The starting design is a nanobody of 122 residues, and it has no dependable position on its target, a DUF1285 domain-containing protein from Alphaproteobacteria. All structures and effects on binding described here are computed predictions, not measurements.

Target sequence: MTQNLEEFDIHIASDGRWFHQGGEIKRPAIIKLFASVLSRDENGRYWLTTPVEKGEVTVEDAPFIITGLNSIHDVGEENPRLEMVDNVDRDFILGSGHPIFFKKDEKQGQTPYLRLNDGLTAKITRPVYYQLMDMVTHNSKGEMGVWSADEFIVLHT

Starting nanobody sequence: QVQLQESGGGLVQAGGSLRLSCAKSGRTSGIPAQGWFRQAPGKEREFVAAILNPGDFTNYADSVKGRFTILRDKGMNTAYLQMNSLEPEDTAVYYCAASRSILLRSDQFQFWGQGTQVTVSS

Residues are numbered sequentially along each chain, without an antibody numbering scheme. Each candidate is made from the parent, the best design so far, and is compared with it.

The first candidate changes R to I at position 105, in the binder's CDR3. With the parent's placement uncertain, R105 has no known partner. For this variant, predicted binding to the target deteriorates. A long, positive side chain becomes a branched hydrocarbon, but the placement stays uncertain, so contacts offer no explanation.

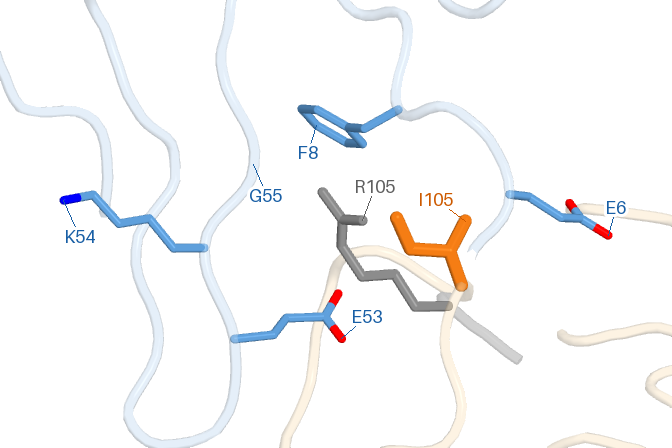
R to I at position 105 near target F8, E53 and K54, with the old side chain gray, the new one orange and the target's residues blue. The close-ups each come from a single predicted structure, whose polar contacts are dashed; the description keeps to bonds found in a majority of the models.

Two CDR2 mutations follow, G to K at position 55 and F to D at position 57, neither at a residue with assignable contacts. Here the pair lowers predicted binding. The loop trades a flexible glycine and an aromatic ring for two charges, and no reliable pose emerges.

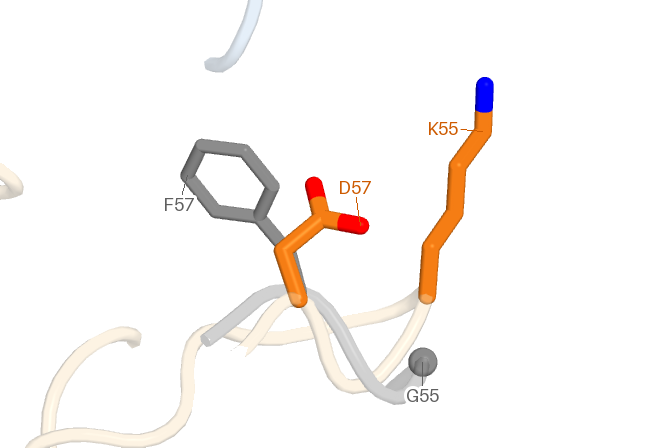
G to K at position 55 and F to D at position 57, with the old binder laid onto the new pose and no target residue close enough to draw.

The next candidate combines F to I at position 57 with S to N at position 101, in CDR3; both old residues lack known partners. When these are introduced into the parent, modelled binding declines. Position 57 stays hydrophobic and position 101 stays polar, yet the binder finds no settled site.

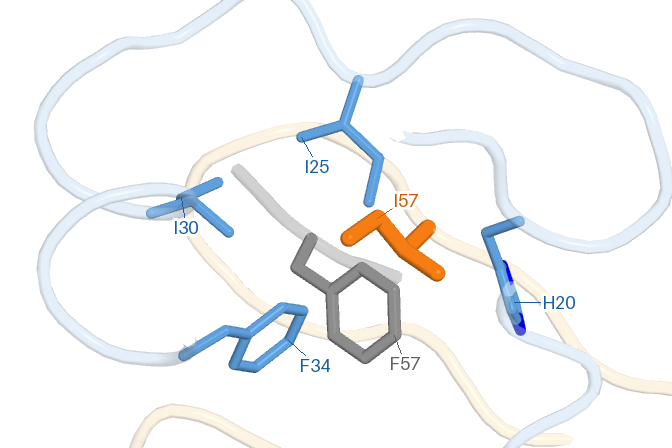
F to I at position 57, with target H20, I25, I30 and F34.

Now take L to I at position 52 and N to G at position 59, both in CDR2, with S to Y at position 101. What these residues touch in the parent is likewise unknown. The computed verdict is detrimental. The pose remains doubtful, and the loss cannot be pinned on any one mutation.

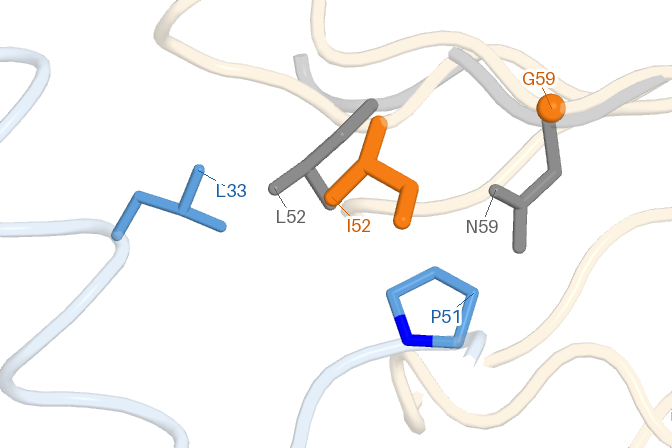
L to I at position 52 and N to G at position 59 near target L33 and P51, with the old binder laid onto the new pose.

Another candidate alters only CDR3, again at residues without established contacts: S to H at position 101, R to E at position 105 and Q to W at position 108. Binding of this variant is expected to deteriorate. Two rings and a reversed charge change the loop considerably without giving it a clear place on the target.

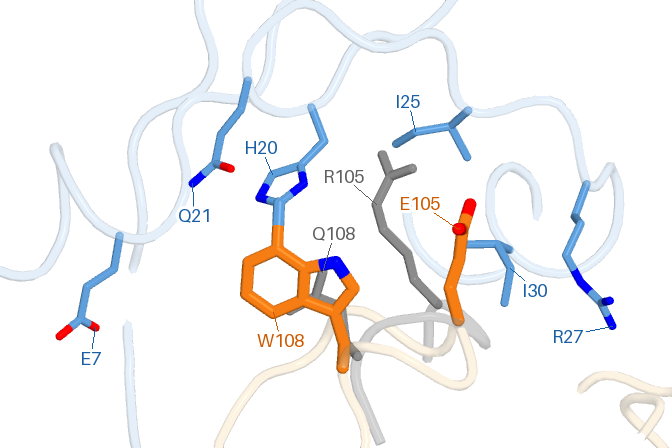
R to E at position 105 and Q to W at position 108 near target H20, Q21 and R27, with the old binder laid onto the new pose.

Consider G to Y at position 55, together with L to H at position 103 and R to L at position 105 in CDR3. None of the old residues has a defined partner. Here the combination lowers computed binding. The binder is still not reliably placed, so the cause stays open.

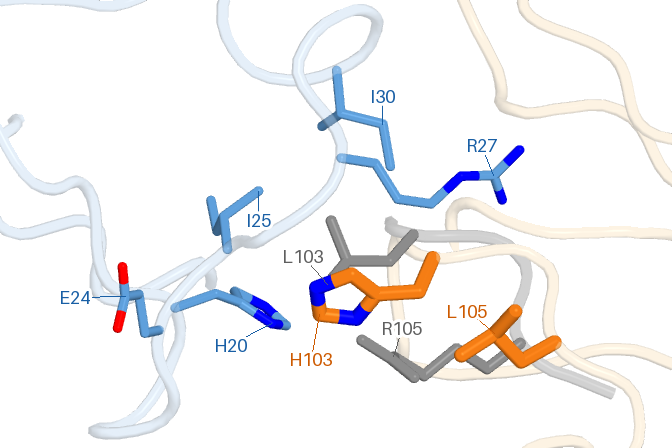
L to H at position 103 and R to L at position 105 near target H20, I25 and R27, with the old binder laid onto the new pose.

A single mutation comes next, L to N at position 103, where the leucine's surroundings are undetermined. When it enters the parent, predicted binding declines. Asparagine puts a polar amide in place of hydrocarbon, which might remove a useful hydrophobic surface, but there is no trustworthy pose to check this against.

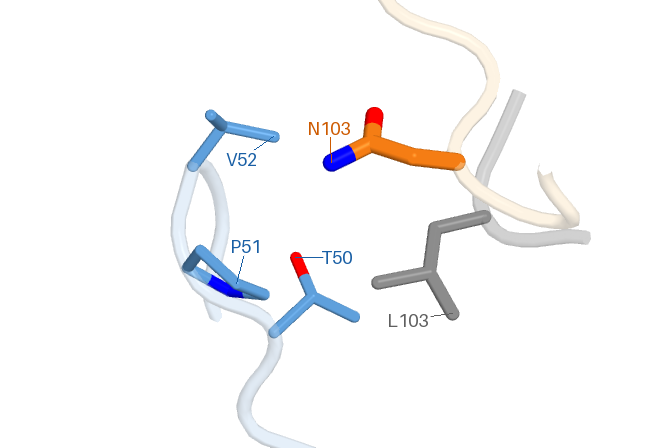
L to N at position 103 near target T50, P51 and V52, with the old binder laid onto the new pose.

The same leucine is then changed to its isomer, L to I at position 103. The predicted effect is detrimental, and the placement is again uncertain. Isoleucine is just as hydrophobic but branches closer to the backbone, so shape may matter here as well as polarity. All the candidates so far are dropped.

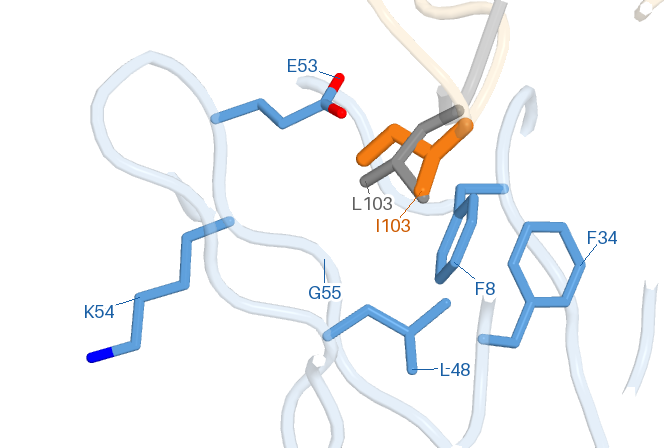
L to I at position 103, with target F8, F34, L48 and E53.

The following candidate pairs P to V at position 54, in CDR2, with R to E at position 100, in CDR3. Neither old residue has contacts that can be trusted. For this variant, predicted binding improves greatly, and it becomes the parent.

The binder now has a defined pose. Its V54 rests on I30 in a target helix, and its E100 lies against V52 in a target loop. Valine offers a compact hydrophobic surface and releases the backbone from proline's ring, which may help CDR2 fit the helix. Target V52 is uncharged, so that contact does not explain why a negative residue would suit position 100. The two mutations share the credit.

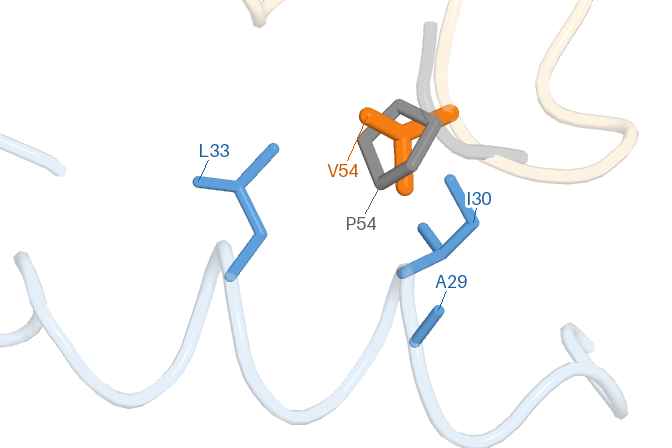
P to V at position 54, with target A29, I30 and L33.

The next candidate carries L to I at position 52 alone. In the parent, binder L52 grazes target I30 and L33. Here the mutation lowers predicted binding, and it is not kept. I52 brushes only I30, and more changes elsewhere. Binder T58 gains a backbone hydrogen bond to target H20, and binder L103 reaches target K54. However, the salt bridge from binder D56 to target R27 disappears, along with the packing of E100 on target V52 and the backbone hydrogen bond from binder S106 to target E7. In this parent, the altered branching seems to shift the loops at a net cost.

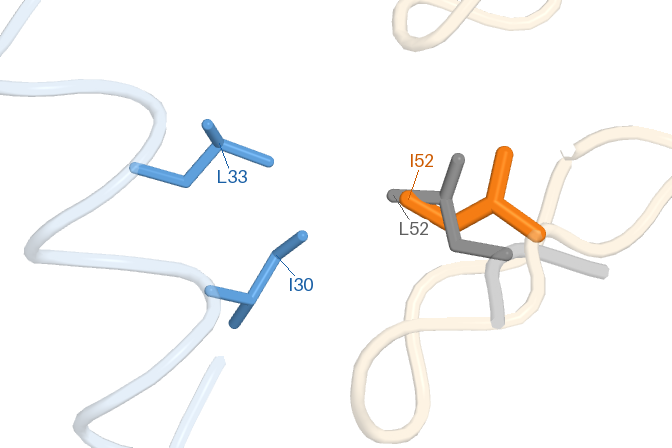
L to I at position 52, with target I30 and L33.

Next, L to T at position 52 is combined with two CDR3 mutations, I to F at position 102 and L to V at position 104. Besides the light contacts of L52, the parent's I102 packs against target L33, F34 and T50 and makes a backbone hydrogen bond to target E53, while its L104 just reaches target E7. When the three are introduced, modelled binding declines, and the parent stays.

The binder adopts a different pose. F102 lies against target D41, D118 and G119, with a backbone hydrogen bond to target R115. T52 skims that same arginine, and V104 has no lasting contact. The ring may be too bulky for the niche that isoleucine fills, although the other mutations could also drive the move.

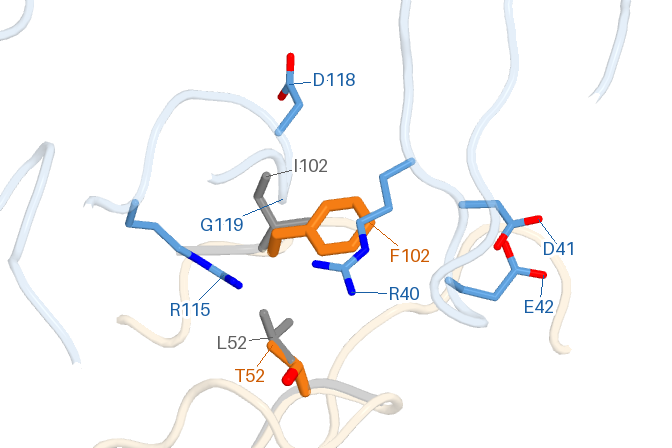
I to F at position 102 and L to T at position 52 near target D41, R115, D118 and G119, with the old binder laid onto the new pose.

L to I at position 52 returns, this time with S to G at position 101 and Q to T at position 108. In the parent, L52 grazes the target helix, S101 hydrogen-bonds to target E53, and Q108 lightly touches target V52 and E53. The computed verdict is beneficial, and all three are carried forward.

I52 now brushes target L33, while G101 and T108 make only light contact with target V52 and E53. The serine's hydrogen bond is gone, as is one from binder R105 to the backbone of target K54. In exchange, binder V54 packs on target L33 and binder L103 on target K54. Smaller residues may let CDR3 settle more comfortably. Since I52 alone is unfavorable, the gain presumably needs one or both of its companions.

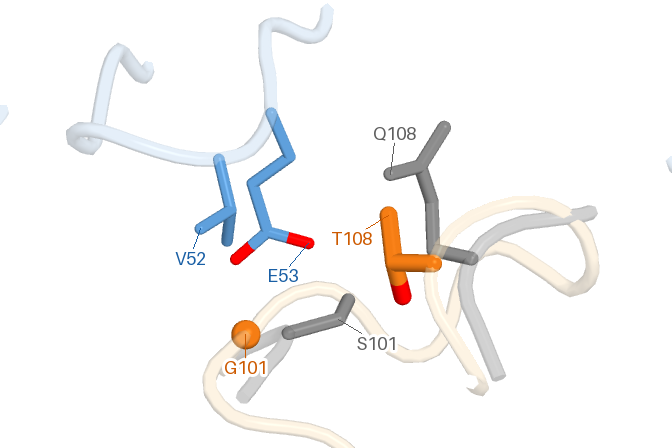
S to G at position 101 and Q to T at position 108, with target V52 and E53.

In CDR1, the next mutation is Q to M at position 34, where the glutamine makes no persistent contact with the target. For this variant, predicted binding improves, and it becomes the parent. M34 also stays off the target, but binder R105 regains its hydrogen bond to the backbone of target K54. The effect is probably indirect: a nonpolar side chain may pack better within the nanobody and support its binding loops.

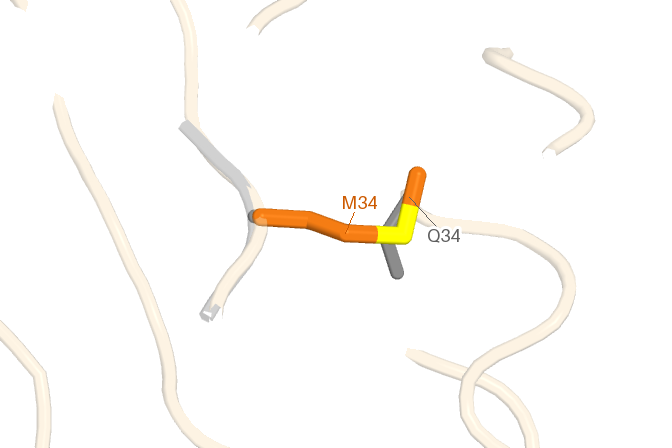
Q to M at position 34, with no target residue close enough to draw.

Back in CDR2, the candidate is F to M at position 57. The phenylalanine sits against target H20, I30 and F34, spanning a strand and the helix. Here the mutation sharply lowers predicted binding and is discarded. M57 touches the same residues; binder V54 picks up target I30, and binder L103 loses target K54. Keeping the same neighbors does not guarantee the same fit. A flat, rigid ring probably fills this partly aromatic patch better than a flexible chain does.

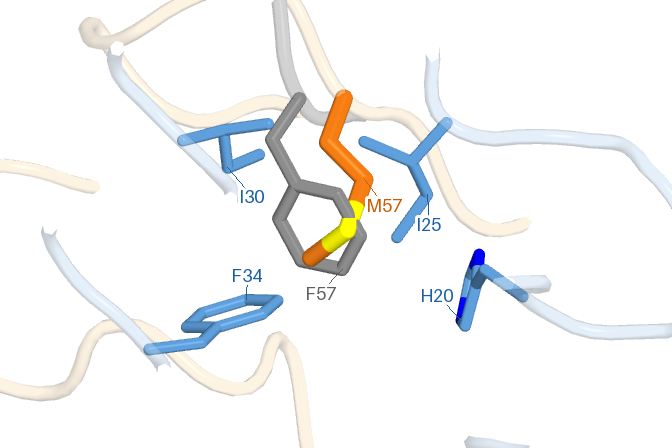
F to M at position 57, with target H20, I25, I30 and F34.

Now consider L to H at position 103 on its own. The parent's leucine nestles among target F8, F34, L48, E53 and K54, and its backbone hydrogen-bonds to E53. When histidine is introduced, modelled binding declines steeply, so leucine stays. The binder no longer has a reliable pose. A polar ring is likely a poor match for a pocket lined with phenylalanines and a leucine. The earlier results with asparagine and isoleucine are consistent with a need for both leucine's shape and its hydrophobicity.

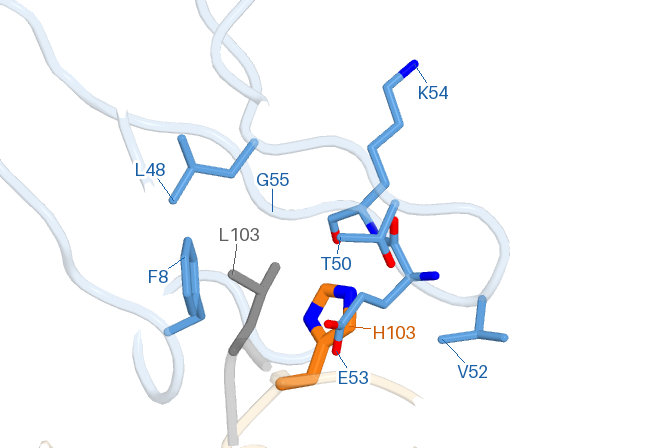
L to H at position 103 near target F8, L48, E53 and K54, with the variant laid onto the parent's pose.

Another candidate makes G to S at position 101 and D to S at position 107, both in CDR3. G101 lightly touches target V52 and E53, and D107 grazes target Q3. The predicted effect is strongly detrimental, and the pair is dropped. S101 recovers its hydrogen bond to target E53, while S107 brushes target N4. These contacts do not explain so large a loss. The loop may depend on glycine's freedom, on the aspartate, or on both; an added hydrogen bond is no assurance of a better design.

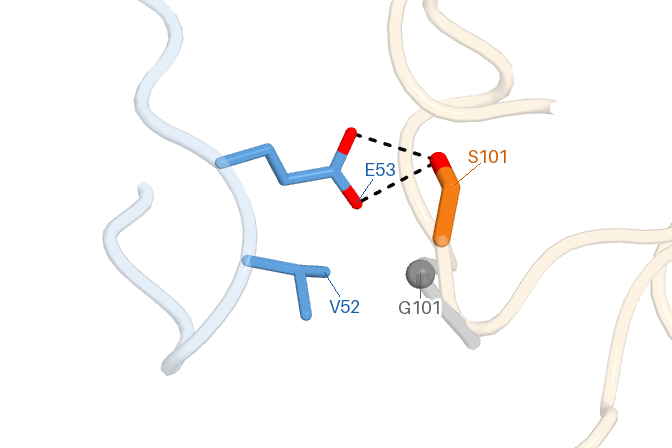
G to S at position 101, with target V52 and E53.

The aspartate that grazes target Q3 is then changed alone, D to K at position 107. For this variant, binding is expected to deteriorate, and the parent is retained. K107 makes no stable contact, and binder E100 loses its packing on target V52. Because the aspartate hardly meets the target, its role may be to help hold CDR3 in shape.

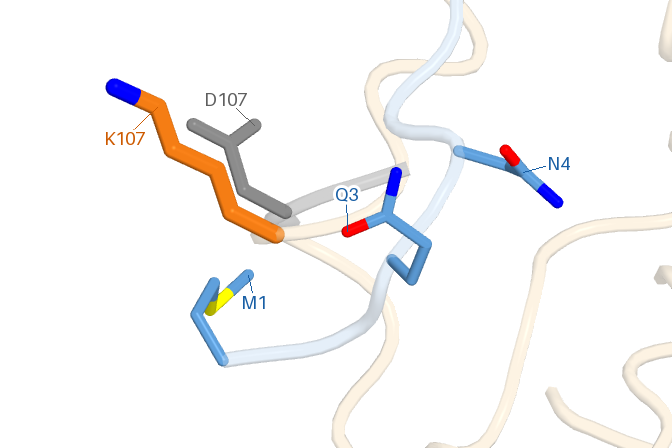
D to K at position 107, with target M1, Q3 and N4.

The best design overall is therefore the parent that acquires M34. It differs from the start by M34, I52, V54, E100, G101 and T108, has a confidently modelled interface, and is predicted to bind far better.

Final nanobody sequence: QVQLQESGGGLVQAGGSLRLSCAKSGRTSGIPAMGWFRQAPGKEREFVAAIINVGDFTNYADSVKGRFTILRDKGMNTAYLQMNSLEPEDTAVYYCAASEGILLRSDTFQFWGQGTQVTVSS

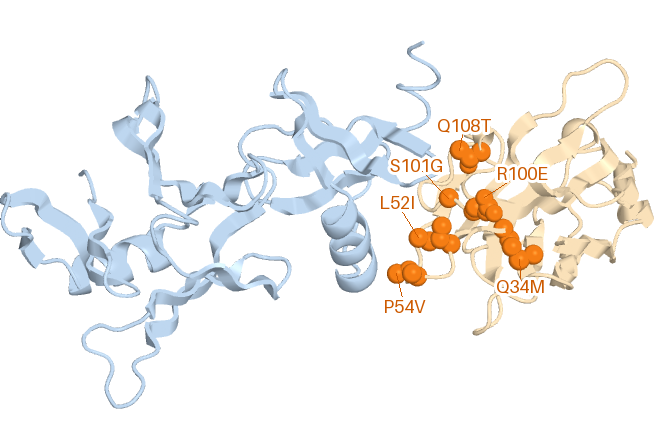
The whole final complex, with the target pale blue, the binder pale orange and the side chains that differ from the start as orange spheres.

For this target, the predictions favor a hydrophobic center edged with hydrogen bonds. In CDR3, they favor leucine at position 103, among target F8, F34 and L48, and isoleucine at position 102, against target L33, F34 and T50. Both residues also make backbone hydrogen bonds to target E53. In CDR2, they favor an aromatic ring at position 57, against target H20, I30 and F34, and valine at position 54, on target A29 and L33. That valine is supported only jointly with glutamate at position 100, which rests on target V52.

Around this center, binder N59 packs on target H20 and joins framework K65 in hydrogen-bonding to target Q21. Binder R105 lies on target F8 and bonds to the backbones of target Q3 and K54. Methionine at position 34 and aspartate at position 107 appear to help indirectly, while I52, G101 and T108 are favored as a set. The predictions argue against a polar residue at position 103, methionine in place of the ring at position 57 and lysine at position 107, and, less firmly, against extra bulk at position 102 or a return to serine at position 101.